# Side-chain replacements in a minibinder for a DUF3251 protein

The binder covers one face of a long helix in a DUF3251 domain-containing protein from Enterobacterales. This surface is a strip of leucines and alanine, bordered by charged and polar side chains, with a loop nearby.

Target sequence: MTIRYRLIFTLSAMALLAGCAQPQTTHVQNELGQLNQKLRDLSDRAAALEQQNSLNANSTSGAYLLPAAKDSALIDSSIGRLSLSLSQIEPEANGTRALLVFRTLNDTALPAFSVQINWGPLDPVSGKPLDIDMQTLSLTVPQPLIPKPEVTVDVRLSDLSPEQLGFVRVHHIIAEPSTHGVNESTGTSGRN

Starting binder, 63 residues: SFLDALEEFFEELKKAEARAGNEELKERREKAEGFIKLMKANIGASYSTDAGLYKYFLELFAQ

Modelled complex:
Amino acid sequence: MTIRYRLIFTLSAMALLAGCAQPQTTHVQNELGQLNQKLRDLSDRAAALEQQNSLNANSTSGAYLLPAAKDSALIDSSIGRLSLSLSQIEPEANGTRALLVFRTLNDTALPAFSVQINWGPLDPVSGKPLDIDMQTLSLTVPQPLIPKPEVTVDVRLSDLSPEQLGFVRVHHIIAEPSTHGVNESTGTSGRN
Amino acid sequence: SFLDALEEFFEELKKAEARAGNEELKERREKAEGFIKLMKANIGASYSTDAGLYKYFLELFAQ
């Protein structure tokens, strides 16, 4: 589809000139300026989403979340197809803290499961994950006491600030047997 | 979702048009409305290029 970028319809710049009518004074220019800023922010987000989708289309194992895309990703797993998302990405003394959300697509309750998480920067030139700087975290996520289609996990991603955190990869989701009420139980709902 | 973010932007554009009432804002609203209808028509198809279409469309507006 490279040919369509060479169409003479680069004349879209003329629409900007026509829109610069002088009688439409400062408050119109302020409205246009604010809208253009929001468009630039959306354009950056769309570019990040395009990269996230490309990584996931080529992934043989797991799913990628790019914080800059601010959108979810789908993962196929032994416990079903899930939607993954990141939220509340905040700096911490030695890294980044975030909330990783797992949600079933059909509102069925999530079982207990284990998962592996990798994170790292993106190459500033290619936009691809840097293999050398990947770090790994393994988690066991207990089943909620009240069956729910969604679980939120607090993750601490070491050594990278939020600005350096280019990707989070989630993989190796495996159902875990539930040890209902036997021991290590977590006498309170706040454990785990 | 990204489509939800586009719809929120469209609502802000409609509000800006109502406040300022100018031809350029009307034209931008009409373009955005057409694009959102196109995207909604294609969401069920799960195109691998739909993020590329978002990027292309938004670049036309960011100029």

The binder's first helix lays Phe2, Phe9 and Leu13 along the strip, while its second and third helices add hydrophobic and polar contacts. Each design is made from the best sequence so far, called the parent. All structures and effects on binding are computed, and none has been tested experimentally.

## The first helix and flanking contacts

L13F comes out level with the parent in the prediction. Binder Leu13 rests against target Leu35, which the phenylalanine only grazes, and binder contacts with target Val28 and Leu32 are lost elsewhere. The larger hydrophobic side chain appears tolerated without benefit, and leucine stays.

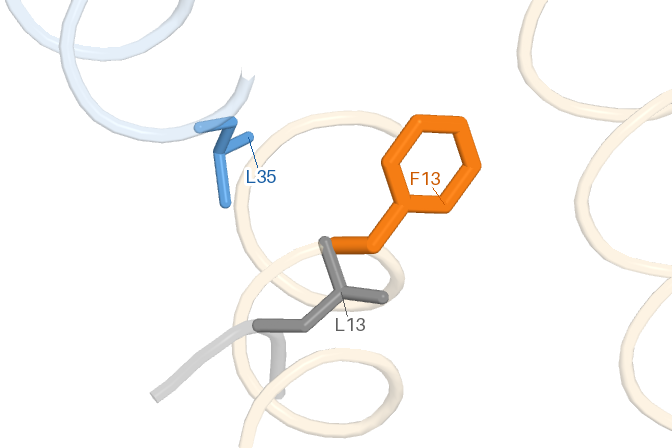
L13F beside target Leu35, with the old side chain in gray, the new one in orange and the target in blue. Here and below, any dashes link polar atoms that lie close in one sampled model; the text goes by what most predictions agree on, which may be fewer bonds.

Together, F2Y and F61I are predicted to destabilize the complex. In the parent, Phe2 lies against target Leu42, Arg45, Ala46 and Leu49, while Phe61, on the third helix, meets target Leu39. The variant cannot be placed reliably and is dropped. Either a hydroxyl in a largely nonpolar site or the loss of the ring at position 61 could be responsible.

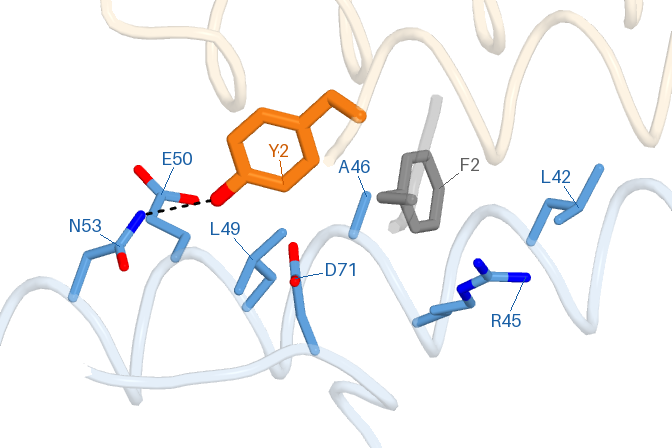
F2Y among target residues including Leu42, Arg45, Ala46 and Leu49.

With S1Y, the design comes out behind in the prediction. The binder's terminal serine makes only glancing contact with target Arg45 and Asp71. Tyrosine may be too bulky here, but the model gives no dependable arrangement in which to check this. Serine is kept.

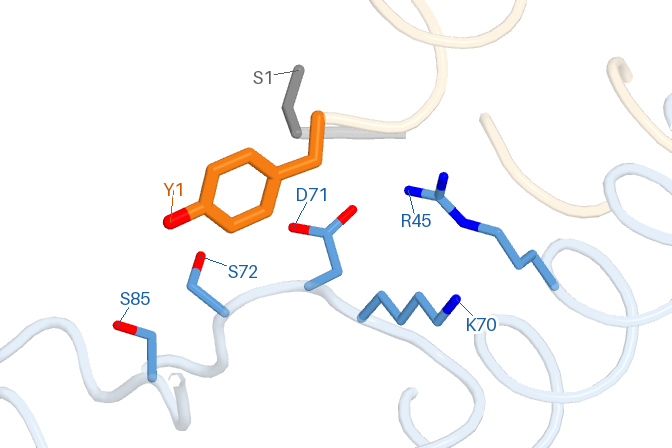
S1Y near target Arg45, Lys70, Asp71, Ser72 and Ser85.

L58Y leaves predicted stability essentially unchanged. Leu58, on the binder's third helix, contacts target Leu39 and Ser43, whereas tyrosine finds no consistent partner. The binder shifts, and its Arg28 leaves target Leu32. The contacts do not explain why these losses cost so little, and the parent is retained.

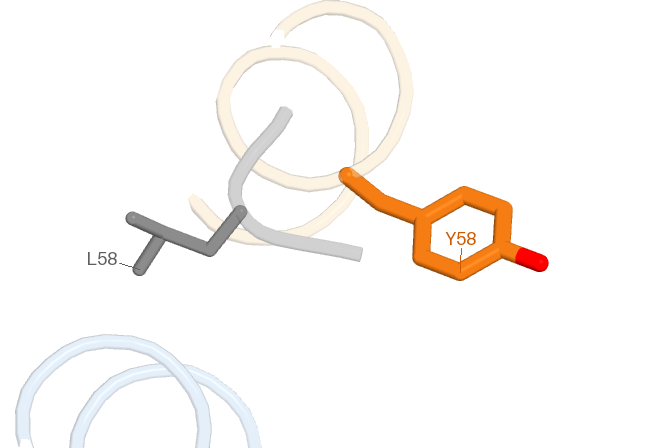
L58Y, with the old binder overlaid on the new pose and no target residue close enough to draw.

The pair S1N and F2V falls behind the parent in the prediction and is discarded. No trustworthy binding geometry emerges. Valine is probably too short to span target Leu42 to Leu49 as phenylalanine does, although its effect cannot be separated from that of the terminal asparagine.

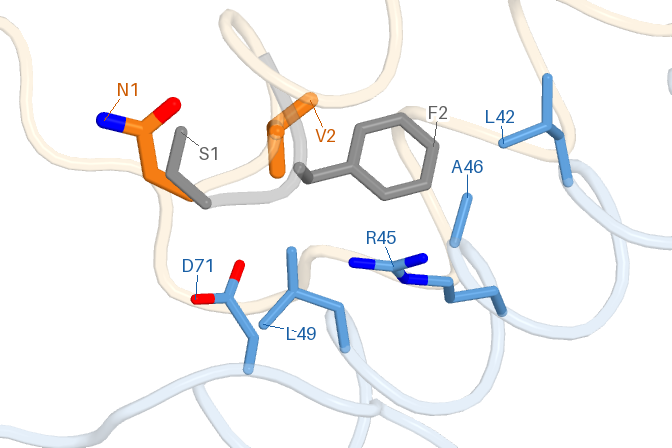
S1N and F2V overlaid on the earlier design's pose, near target Leu42, Arg45, Ala46, Leu49 and Asp71.

Combining A16H with E24F is predicted to destabilize the complex. Binder Ala16 sits at the edge of target Glu31 and Leu35, and Glu24, on the binder's second helix, leans on target Leu32. Both replacements introduce rings that could crowd this region, but the variant's placement is too uncertain to implicate either. Neither is kept.

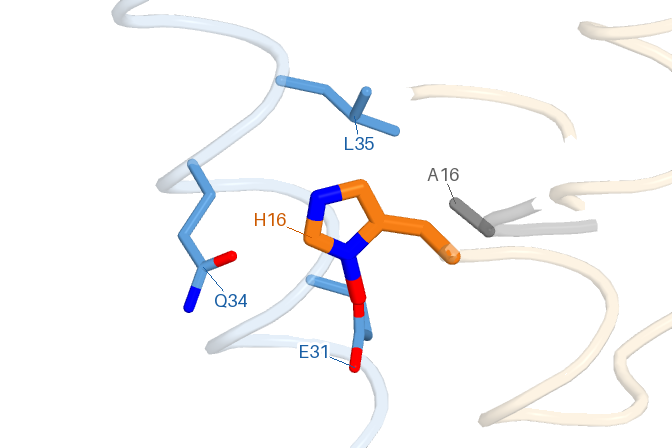
A16H beside target Glu31, Gln34 and Leu35.

E12R comes out behind in the prediction. Binder Glu12 forms a salt bridge with target Lys38, and with arginine the binder has no well-defined position. The reversal plausibly turns attraction into repulsion, and glutamate stays.

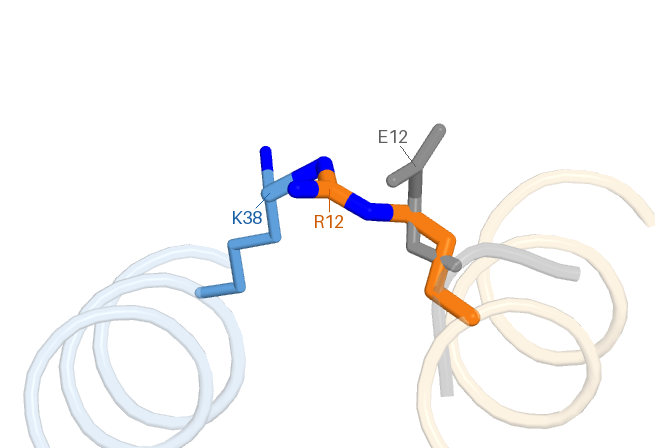
E12R next to target Lys38.

## The middle of the target helix

Y54M is predicted to stabilize the complex substantially. Tyr54, on the binder's third helix, only skims target Ala46 and Leu49, whereas methionine settles against target Leu39, Leu42, Ser43 and Ala46. A flexible, nonpolar chain probably fits this surface better than a rigid phenol ring. The binder also moves, bringing its Ala51 to target Ala46 and its Phe61 to target Asn36, while losses include the hydrogen bond from its Arg28 to target Asn36. This design becomes the parent.

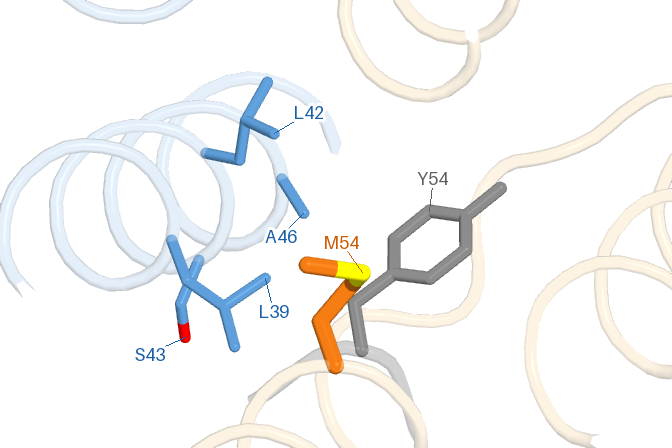
Y54M with target Leu39, Leu42, Ser43 and Ala46, the old binder overlaid on the new pose.

R28M comes out far ahead in the prediction and is carried forward. The arginine, on the binder's second helix, lies against target Leu32, while methionine only brushes target Leu39, so direct contact does not explain the gain. Removing a charge beside the leucine strip may let the whole binder seat better. As it shifts, its Phe9 regains target Lys38, its Ala51 moves from target Ala46 to Asn53, and its Met54 trades target Leu42 for Leu49.

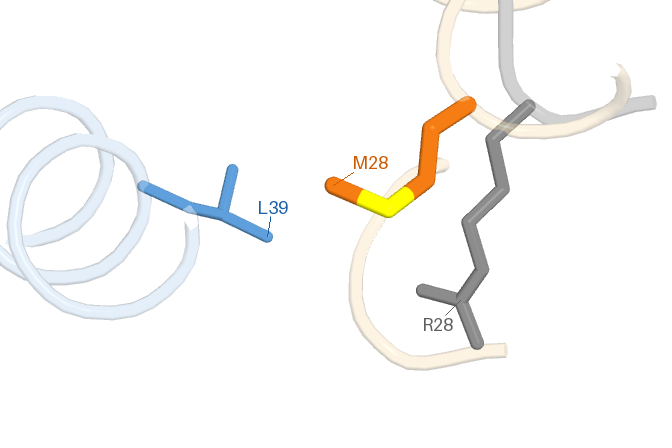
R28M near target Leu39, with the old binder overlaid on the new pose.

For L58F, the prediction is a strongly destabilized complex. In this parent, Leu58 fits against target Ser43, Ala46 and Ala47, of which phenylalanine keeps only Ser43. The binder shifts, separating its Ala51 from target Asn53 and its Met54 from target Glu50. The ring may fit poorly in this parent's arrangement, although tyrosine is tolerated in the starting design. Leucine stays.

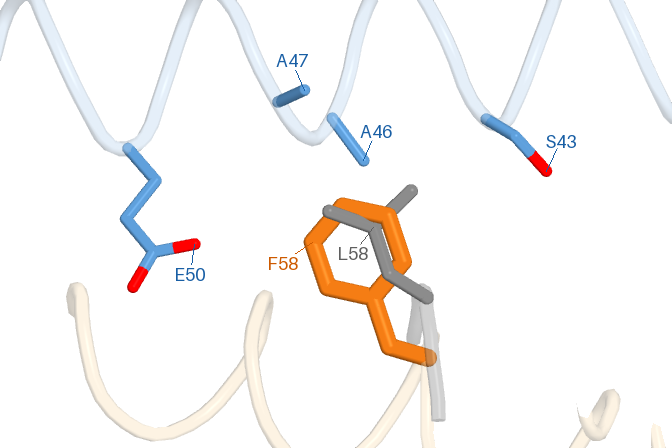
L58F facing target Ser43, Ala46, Ala47 and Glu50.

F9Y with M54Q comes out far behind in the prediction and is set aside. Binder Tyr9 preserves the contacts of Phe9 with target Leu35, Lys38, Leu39 and Leu42, and adds a hydrogen bond to the Leu35 backbone. The binder shifts, and its Gln54 gives up methionine's contacts with target Ala46, Leu49 and Glu50, scarcely reaching target Ser43. The polar glutamine is the likelier cause, but neither replacement is tested alone.

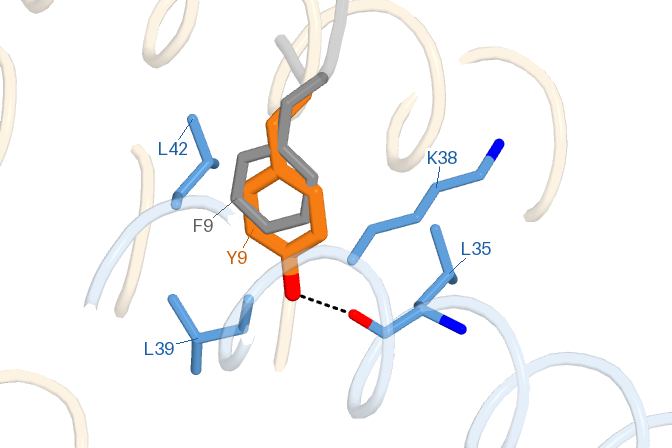
F9Y among target Leu35, Lys38, Leu39 and Leu42.

L58H is predicted to be about neutral. Histidine keeps leucine's contacts with target Ser43 and Ala47 but loses Ala46, while binder Glu12 gains contact with target Lys38. Its smaller ring may be easier to accommodate than that of phenylalanine. The parent is unchanged.

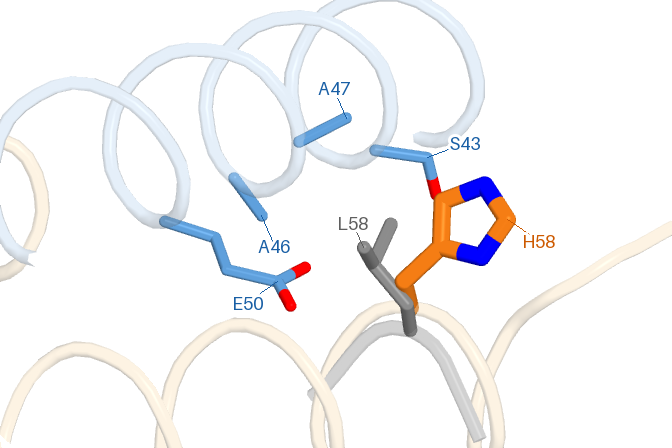
L58H facing target Ser43, Ala46, Ala47 and Glu50.

## The edges and ends of the leucine strip

E12N puts the design far behind in the prediction and is not kept. Both side chains make only marginal contact with target Leu35 and Lys38, so local packing does not account for the result, though the binder shifts. Asparagine, like arginine earlier, removes a negative charge near target Lys38, suggesting that this attraction matters even without close contact.

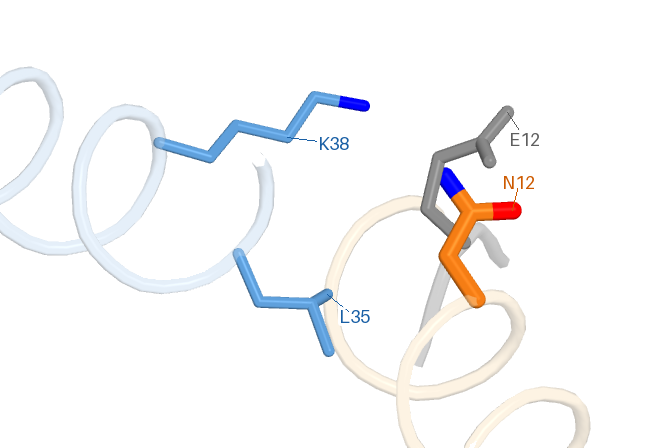
E12N beside target Leu35 and Lys38.

F61V is predicted to destabilize the complex severely. Binder Phe61 covers target Leu39, and the valine variant has no reliable placement. A short, branched side chain probably cannot reach that leucine, a reading consistent with the earlier design containing F61I. Phenylalanine is retained.

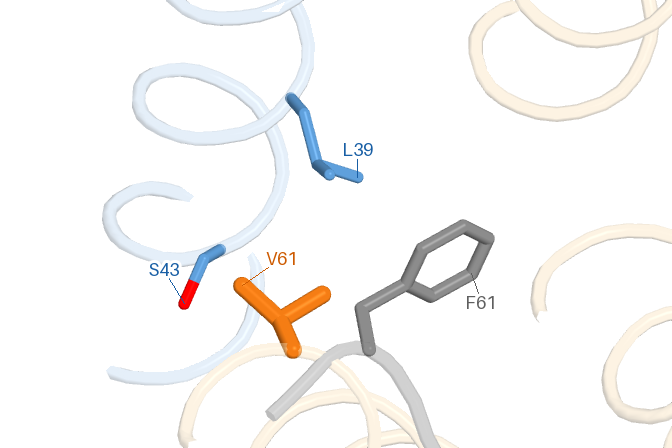
F61V near target Leu39 and Ser43.

The design carrying F2S and L13P comes out far behind in the prediction and is dropped. In the parent, Phe2 meets target Leu42, Ala46 and Leu49, and binder Leu13 meets target Leu35. The variant's position is unresolved. Serine removes a large nonpolar surface and proline tends to break helices, so either could contribute.

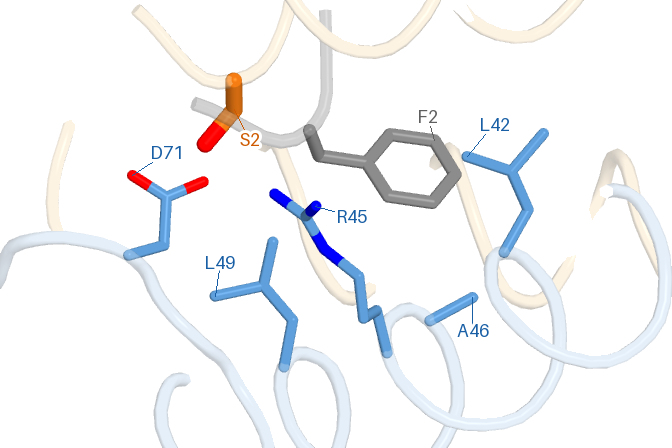
F2S overlaid on the earlier design's pose, near target Leu42, Arg45, Ala46, Leu49 and Asp71.

L25I and D50Q together are predicted to stabilize the complex, and both are kept. On the binder's second helix, Ile25 retains leucine's contact with target Leu32 and adds Leu35. Binder Met28 also reaches that Leu35, and binder Glu12 closes against target Lys38. On the third helix, Gln50 remains as peripheral to target Asn53 as aspartate. Fuller packing may explain the gain, but removing the charge at position 50 could also help.

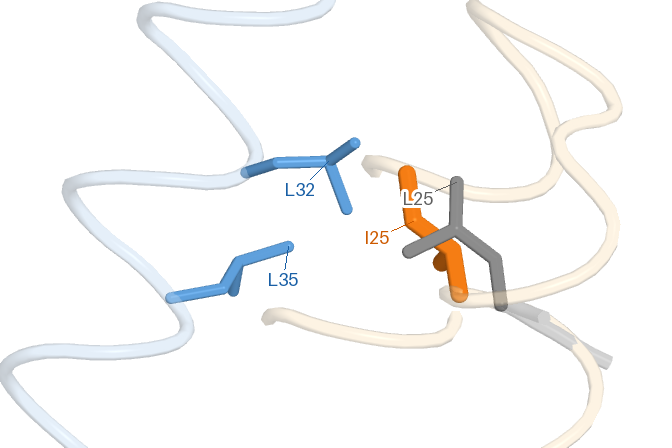
L25I against target Leu32 and Leu35.

## The interface as a whole

The best design carries L25I, R28M, D50Q and Y54M. It comes out far ahead of the start in the prediction, and its interface is modeled with confidence.

Final sequence: SFLDALEEFFEELKKAEARAGNEEIKEMREKAEGFIKLMKANIGASYSTQAGLMKYFLELFAQ

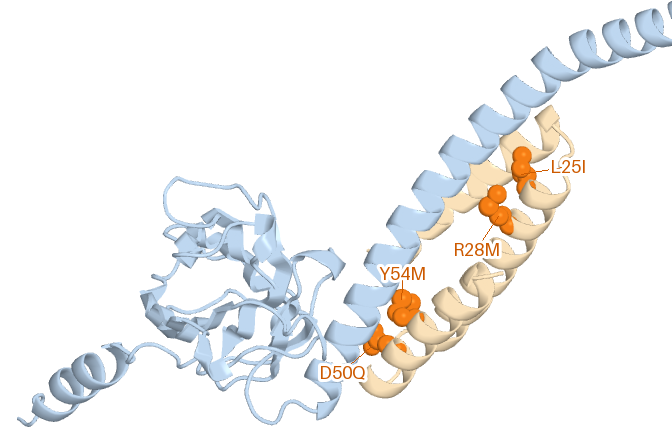
The final complex, with the target in pale blue, the binder in pale orange and side chains that differ from the start as orange spheres.

The predictions favor continuous nonpolar coverage of the target's leucine strip. Binder Phe2 covers the region around target Leu42 and Leu49, while binder Phe9 and Phe61 meet target Leu39. Aliphatic side chains at binder positions 13 and 25 cover target Leu35. Methionine is favored over tyrosine at binder position 54 and over arginine at 28, and leucine or histidine suits position 58. In the final model, binder Phe57 also covers target Leu42 and Ala46, and binder Tyr47 hydrogen-bonds to the backbone of target Leu74, though neither is varied.

At the polar edge, the predictions favor a negative charge at binder position 12, opposite target Lys38. They disfavor removing that charge, shortening binder Phe61, placing tyrosine at position 1, or putting phenylalanine at 58 alongside the two methionines. Replacing binder Phe2, adding rings at 16 and 24, and introducing proline at 13 or glutamine at 54 also look unfavorable, although that evidence comes only from paired replacements.